# A nanobody against a GSKIP domain-containing protein from Digenea

## The covered surface

The binder covered a largely hydrophobic helix face near the C-terminus of a GSKIP domain-containing protein from Digenea, along with the loop that follows it and part of a neighbouring helix. All structures and effects described here came from a structural model, so they are plausible predictions that no experiment has checked.

Target sequence: MDAPIVSDGLSELNRSPEDDDNKLCSVEAEAAIKEVAFGVKHIVRASDSLPYTDSLAYLNVTTLEDKKMCIEISARGFCPVGEEYDKVTDNAQESEYYETIYALLSARSTLFRDQFSRRLCDRLEALKDPDPSG

Starting nanobody: QVQLQESGGGLVQAGGSLRLSCAASGTIHSLDIYGWYRQAPGKERELVAGIMFSVLIIYADSVKSRFTISRDNAKNTVYLQMNSLKPEDTAVYYCAAEESGDSSLNYWGQGTQVTVSS

Predicted structure:
Amino acid sequence: MDAPIVSDGLSELNRSPEDDDNKLCSVEAEAAIKEVAFGVKHIVRASDSLPYTDSLAYLNVTTLEDKKMCIEISARGFCPVGEEYDKVTDNAQESEYYETIYALLSARSTLFRDQFSRRLCDRLEALKDPDPSG
Amino acid sequence: QVQLQESGGGLVQAGGSLRLSCAASGTIHSLDIYGWYRQAPGKERELVAGIMFSVLIIYADSVKSRFTISRDNAKNTVYLQMNSLKPEDTAVYYCAAEESGDSSLNYWGQGTQVTVSS
């Protein structure tokens, strides 16, 4: 009764027109690279040997603490799948999934969380009524 | 474009509660940063609370533990629950939003008055 894996992996004809009409995971990966660069030492697309498609993508990250990780992006969310670039393993942190790259990095990098909070505060303090717009 | 409309203000006795709403309309897919601000007569506008991506929330020290910001993505609405209100919370409250990654595109509501009587 392990439903999900058995039910979908065998038929390409089961691709529904309601779902995979875009490049969600690779698009999210590229957005993540741009959006979290402020809080990491390095973040890039993983090696060409790993998938980078609408349904599966991988990123390599070096945190401000100098910790490396490989992150999997899928329909289930963001998962830290390894502690080395381009390496997928499930023994490091279990298979915990996060809804956003911000949630993942905030949970796994104290320095990222600090930079994230400072950035939000700075952005909100800088907002001004657009009085001179005209 | 984007329009923000605040509601929920009014007159309330000290110790009471109010919930402010900020409804966003228009092309709102990129609005991931919201803030509540307030301005009392003769004072500068100050940040009260902020929320980004439903992940990070910040509060001004003067409202911590009394105010709660939250977001309902299905309704494109951000809320400010204000409890244990004090006369010094009296102000016009404004909602603002910023497009993620582009601080030159920000939007403000027209404000809602909150008056806390002793």
């Amino acid at each position: 009764m392990d439903a999900p894996i058995v039910s979908d992996g065998l038929s390409e004809l089961n691709r529904s027109p309601e779902d995979d009409d875009n490049k969600l995971c690779s698009v999210e990966a590229e957005a993540a690279i741009k959006e979290v660069a402020f809080g990491v030492k390095h973040i890039v697309r993983a090696s060409d040997s790993l998938p980078y498609t609408d349904s599966l993508a991988y990123l390599n990250v070096t945190t401000l603490e100098d910790k490396k990780m490989c992150i999997e992006i899928s329909a289930r969310g963001f998962c830290p799948v390894g502690e080395e670039y381009d390496k997928v393993t499930d023994n490091a942190q279990e298979s915990e999934y996060y809804e956003t790259i911000y949630a993942l990095l905030s949970a796994r990098s104290t320095l990222f969380r600090d930079q994230f909070s400072r950035r939000l505060c700075d952005r909100l303090e800088a907002l001004k009524d657009p009085d001179p717009s005209g | 474009q984007v329009q923000l409309q605040e509601s929920g203000g009014g007159l309330v006795q000290a110790g009471g509660s109010l919930r402010l709403s900020c409804a966003a309309s228009g092309t709102i897919h990129s609005l991931d940063i919201y803030g509540w601000y307030r301005q009392a007569p003769g004072k500068e506008r100050e940040l009260v609370a902020g929320i980004m991506f439903s992940v990070l929330i910040i509060y001004a020290d003067s409202v911590k533990s009394r105010f709660t910001i939250s977001r309902d993505n299905a309704k494109n609405t951000v809320y400010l629950q204000m409890n244990s209100l004090k006369p010094e919370d009296t102000a016009v409250y404004y909602c603002a939003a910023e497009e993620s990654g582009d601080s030159s595109l920000n939007y403000w509501g027209q404000g809602t008055q909150v008056t806390v009587s002793s």

Numbering is sequential along each chain and follows no antibody scheme. Each candidate carried substitutions in the binder and was compared with the current lead, initially the starting nanobody.

At the start, the binder's Ile33 (CDR1) and Met52, Leu56 and Ile58 (CDR2) covered the target's Phe116, Leu120, Cys121 and Leu124. Framework residues Tyr37, Leu47 and Trp108 extended the interface from the target's Leu124 to Pro130. Binder Glu98 (CDR3) formed a salt bridge with target Arg123, and binder Arg45 formed one with target Asp129.

## The leucine face of the helix

The first candidate combined Ile33Phe, Ile58Ala and Glu98Asp, and was predicted to be harmful. Both isoleucines had rested on the target's Leu120 and Leu124, but the variant had no reliable pose to inspect. A ring at 33 may have crowded the helix, alanine at 58 may have left a gap, and the shorter aspartate may have fallen short of target Arg123.

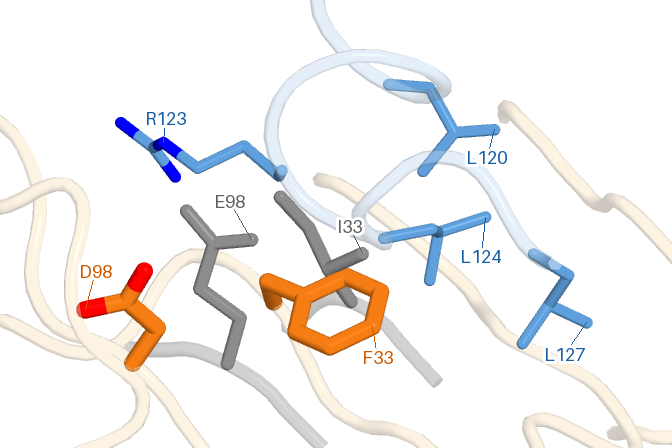
Ile33Phe and Glu98Asp beside target Leu120, Arg123, Leu124 and Leu127, with old side chains gray, new ones orange and target residues blue. Only one of the repeated predictions is pictured each time, with dashes for its possible hydrogen bonds; the text follows the consensus of the predictions, so the two can differ.

With Gly50Asp in CDR2 and Glu99Ala in CDR3, computed binding went down. Binder Gly50 had only grazed the target's Leu120 and Leu124, while Glu99 had made no lasting contact. The model could not place this variant with confidence, but a carboxylate pressed against leucines, away from water, is a plausible cause.

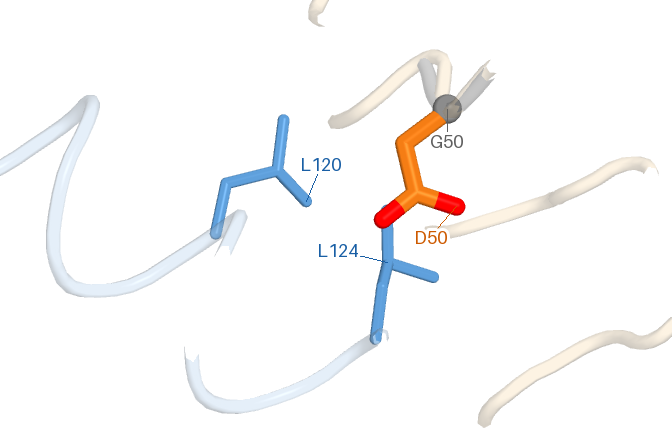
Gly50Asp laid onto the earlier design's pose, with target Leu120 and Leu124.

Ile58Phe, Glu98Asp and Asn106Tyr together were expected to hurt. They replaced residues touching, respectively, the target's Leu120–Leu124 stretch, Arg123 and Leu127, and no dependable pose emerged. Glu98Asp had now featured in two setbacks, although either new aromatic ring could also have fitted poorly.

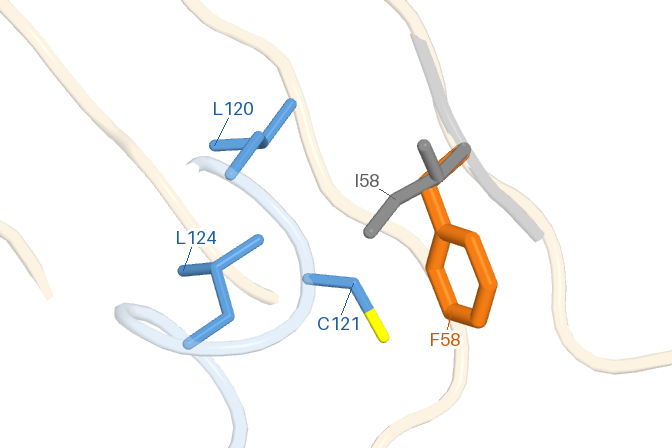
Ile58Phe laid onto the earlier design's pose, with target Leu120, Cys121 and Leu124.

## CDR2 and the aromatic patch

The next candidate carried Ile51Asp, Leu56His and Ser103Lys, and the modelled interface deteriorated. Binder Leu56 had lain against the target's Phe116 and Leu120, a greasy surface ill suited to polar histidine. Ile51 had no steady target contact, but an acid there might disturb the nanobody's own core, and Lys103 would bring positive charge near target Arg123. With the pose uncertain, these remained conjectures.

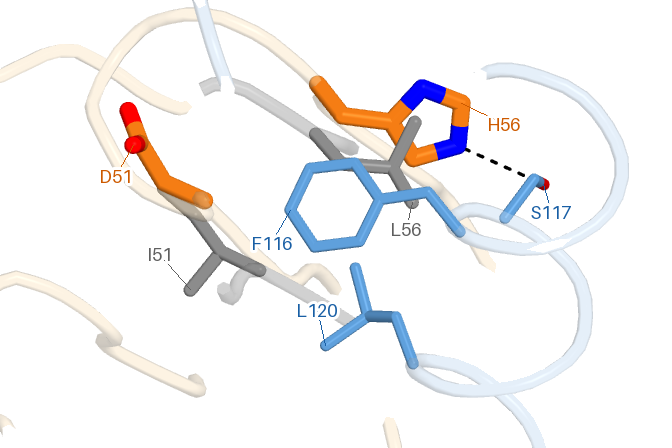
Leu56His and Ile51Asp, with target Phe116, Ser117 and Leu120.

Tyr34Ser, Val55Ile and Leu56Asp were predicted to be deleterious as a set. Binder Tyr34 had brushed target Leu124, and Val55 had touched target Ala103. Again no pose was trustworthy. As in the previous candidate, a polar group had replaced Leu56, which suggested that this part of the target prefers a hydrocarbon partner.

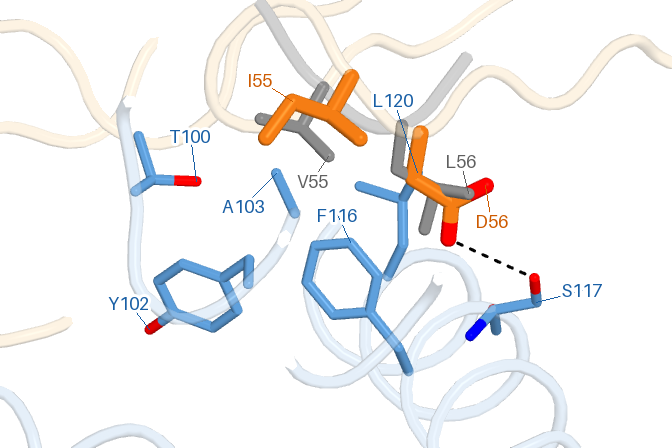
Leu56Asp and Val55Ile near target Tyr102, Ala103, Phe116 and Leu120.

Phe53Tyr with Asp102Asn was predicted to be neutral, and the current lead stayed. Binder Phe53 had packed against the target's Tyr102, whereas the new tyrosine kept no steady contact, so that interaction appeared dispensable. The binder's own residue 102, in CDR3, did not engage the target in either form.

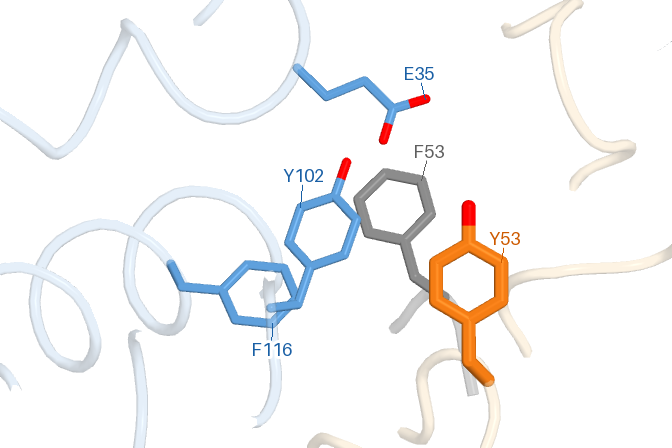
Phe53Tyr with target Glu35, Tyr102 and Phe116.

## The rim and the centre

Asp102Arg and Asn106Gly left computed binding about the same, and neither was kept. Binder position 102 stayed free of the target despite its reversed charge, and glycine retained only a trace of Asn106's contact with target Leu127. As the pose shifted, binder Arg45 lost its salt bridge to target Asp129 and Trp108 lost its hydrogen bond to the backbone of target Lys128. Binder Arg45 and Tyr37 engaged Lys128 instead, so this rim seemed to accept alternative arrangements.

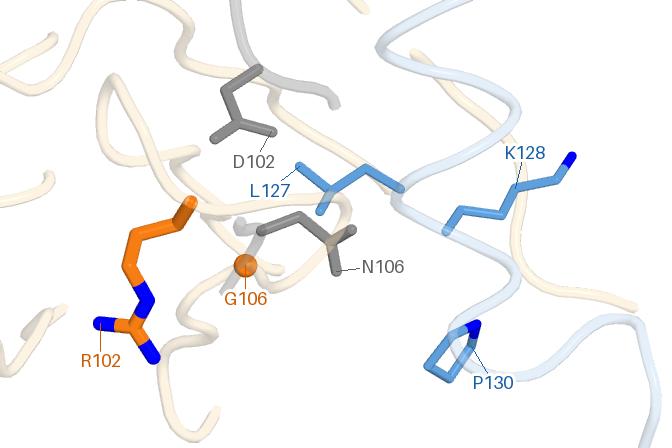
Asn106Gly and Asp102Arg, with target Leu127, Lys128 and Pro130.

The pairing of Gly50Ile with Phe53Ala was expected to hurt. It yielded no convincing pose. Because Phe53's contact with target Tyr102 had already been lost without apparent cost, position 50 was the likelier culprit. Both an acidic and a hydrophobic replacement had now accompanied a decline, hinting at too little room beside the target's Leu120 and Leu124.

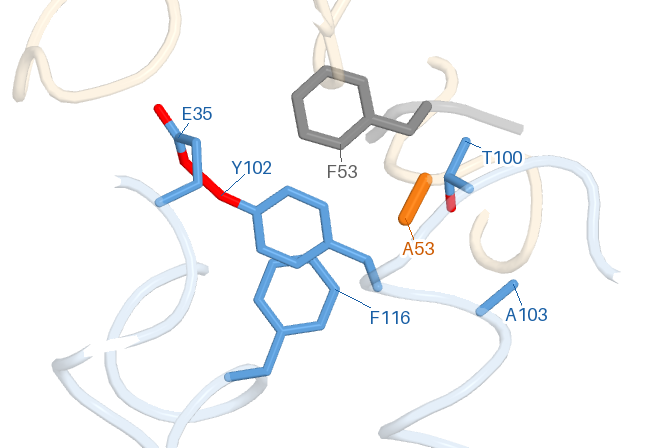
Phe53Ala near target Glu35, Tyr102, Ala103 and Phe116.

Computed binding also went down with Ile33Gly and Ser103Asn. Binder Ser103 had scarcely reached target Arg123, whereas glycine at 33 removed a side chain that covered the target's Leu120 and Leu124. Lost packing is the simplest inference, though no reliable pose was available to support it.

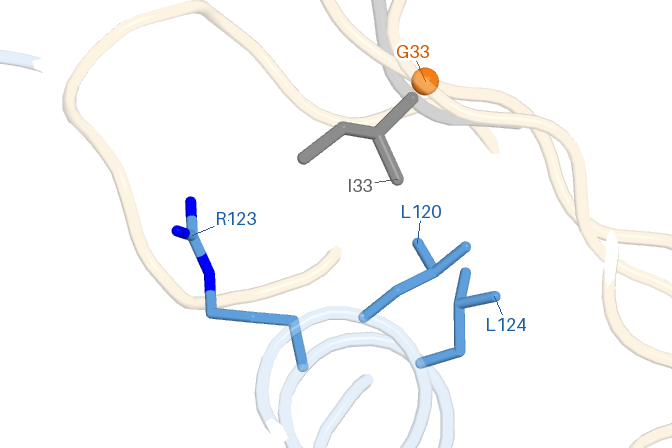
Ile33Gly laid onto the earlier design's pose, with target Leu120, Arg123 and Leu124.

## Between the two helices

With Met52Phe and Val55Ile, the modelled interface improved, and this candidate became the current lead. Binder Phe52 kept methionine's contacts with the target's Phe116 and Leu120 and added Tyr102. Binder Ile55 moved from target Ala103 onto Tyr102 and Phe116. The larger hydrophobic pair probably filled the aromatic patch more fully, which also made Val55Ile an unlikely cause of the earlier decline. The pose shifted, and the framework rearranged around target Lys128 as it had with Asp102Arg and Asn106Gly.

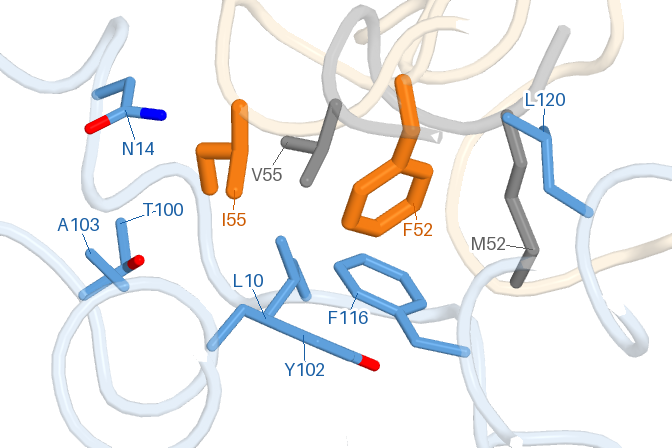
Met52Phe and Val55Ile with target Tyr102, Ala103, Phe116 and Leu120.

## The loops around Arg123

Ser54Asp, Ser103Pro and Asn106His were predicted to be helpful, and all were carried forward. The contacts did not explain why. Binder position 54 remained off the target, Pro103 still only skimmed target Arg123, and His106 lay on target Leu127 as asparagine had. The shifted pose even lost packing of binder Ile33 on Arg123 and binder Ile58 on target Leu124. Proline may have stiffened CDR3 in a way that lysine and asparagine could not.

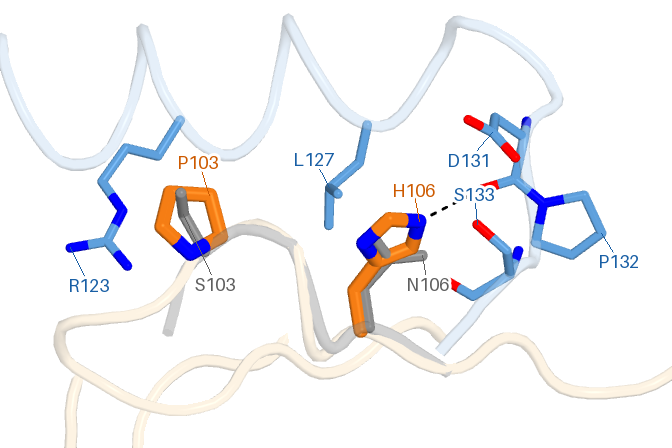
Asn106His and Ser103Pro, with the old binder laid onto the new pose, near target Arg123, Leu127 and Asp131.

Adding Ile33Val and Ile57Ala made computed binding go up, giving a new lead. Binder Val33 held the target's Leu120 and Leu124 and also reached Arg123, while position 57 had no steady contact before or after. In the adjusted pose, binder Asp32 formed a salt bridge with target Arg123 and Ile55 packed on target Phe116, although Leu56 left target Ser117. Read alongside the phenylalanine and glycine variants, this suggested that position 33 suits a compact branched side chain.

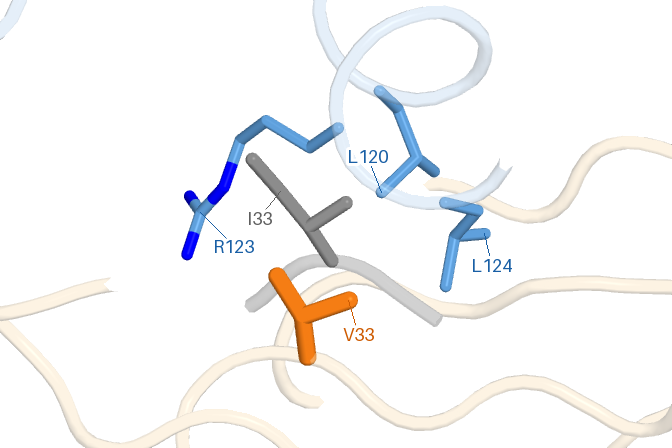
Ile33Val with target Leu120, Arg123 and Leu124.

The CDR3 substitutions Glu98Leu, Ser100Phe and Gly101Asn were predicted to be beneficial and entered the lead together. Binder Ser100 and Gly101 had made no steady contact. Phe100 now nestled among the target's Tyr102, Phe116, Arg119, Leu120 and Arg123, and formed a backbone hydrogen bond with Arg123. Binder Asn101 packed against target Glu35 and hydrogen-bonded to Tyr102.

Binder Leu98 gave up glutamate's contacts with target Arg123 and Leu127 and settled on Leu124. The pose moved, and the salt bridges from both Glu98 and Asp32 to Arg123 disappeared. New packing plausibly outweighed them, with Phe100 the most conspicuous contributor, though it was never tested alone. Lost charge pairing therefore seemed an incomplete explanation for the Glu98Asp results.

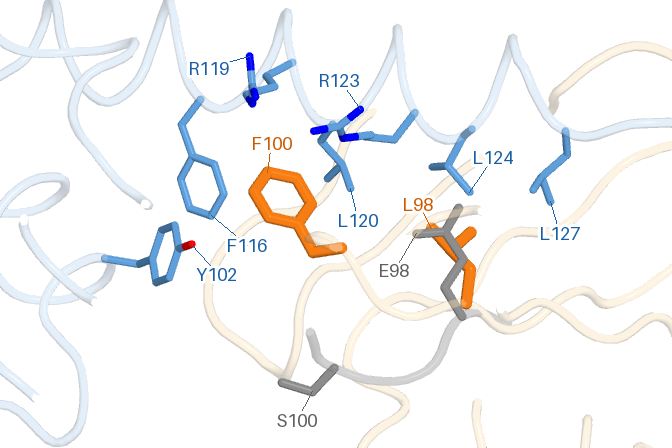
Ser100Phe and Glu98Leu, with the old binder laid onto the new pose, near target Tyr102, Phe116, Arg119, Leu120, Arg123 and Leu124.

## The helix face and outer loop positions

Ile58Phe with Leu98Tyr was predicted to be strongly harmful, and the current lead was retained. Binder Phe58 kept the target's Leu120, Cys121 and Leu124 but lost Ser117. Binder Tyr98 added target Arg123 to its contact with Leu124, and Trp108 came away from target Pro130. These modest changes did not account for so large a drop. The rings may have been too bulky for the helix face, consistent with the earlier Ile58Phe candidate.

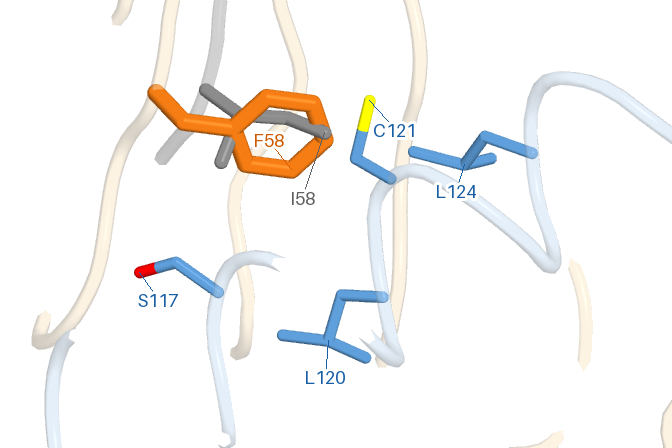
Ile58Phe with target Ser117, Leu120, Cys121 and Leu124.

Leu31Phe in CDR1 and Phe53Gly in CDR2 were expected to help, and both were kept. Neither position held a steady target contact before or after. Elsewhere, binder Ile55 gained target Tyr102 and Ile58 lost target Leu124. Any benefit was presumably indirect, perhaps through loop shape, and it strengthened the case that position 53 needs no ring.

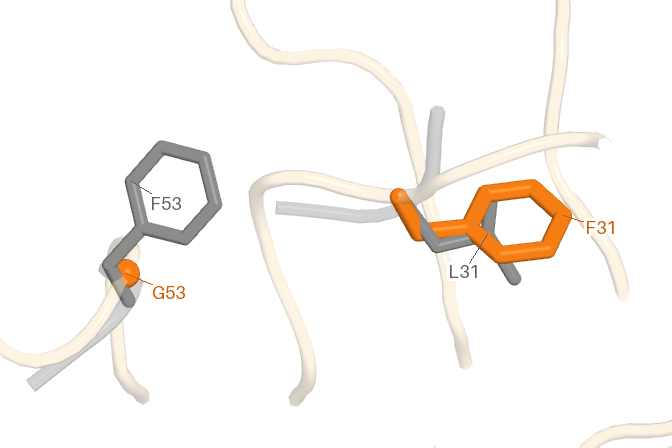
Leu31Phe and Phe53Gly, with no target residue close enough to be drawn.

## The whole interface

That last candidate was the best overall, with a confidently modelled interface and far better predicted binding than the start. It carried Leu31Phe, Ile33Val, Met52Phe, Phe53Gly, Ser54Asp, Val55Ile, Ile57Ala, Glu98Leu, Ser100Phe, Gly101Asn, Ser103Pro and Asn106His.

Final nanobody: QVQLQESGGGLVQAGGSLRLSCAASGTIHSFDVYGWYRQAPGKERELVAGIFGDILAIYADSVKSRFTISRDNAKNTVYLQMNSLKPEDTAVYYCAALEFNDPSLHYWGQGTQVTVSS

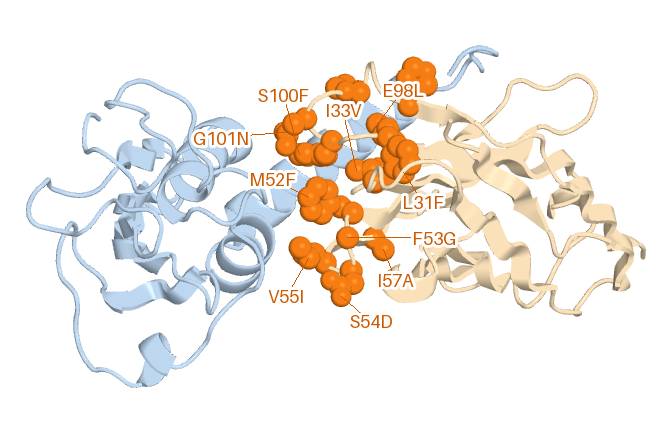
The final complex, with the target pale blue, the binder pale orange and side chains that differ from the start as orange spheres.

The predictions favored hydrophobic coverage matched in size to each part of the target. The patch formed by target Tyr102, Phe116 and Leu120 suited aromatic rings at binder positions 52 and 100, flanked by Ile55 and Leu56, with Asn101 supplying a hydrogen bond at its edge. The helix face from target Leu120 to Leu127 suited aliphatic side chains: valine at binder position 33, isoleucine at 58 and leucine at 98. Toward the target's tail, binder Tyr37 hydrogen-bonded to the backbone of Leu124, while His106 and Trp108 covered Leu127. The original salt bridges appeared dispensable.

Since every candidate combined substitutions, the cautions are inferences too. The predictions favored keeping glycine at binder position 50, and avoiding polar groups at 56, aspartate at 98, rings at 33, 58 and 98, and side chains too small to cover the helix at 33 and 58.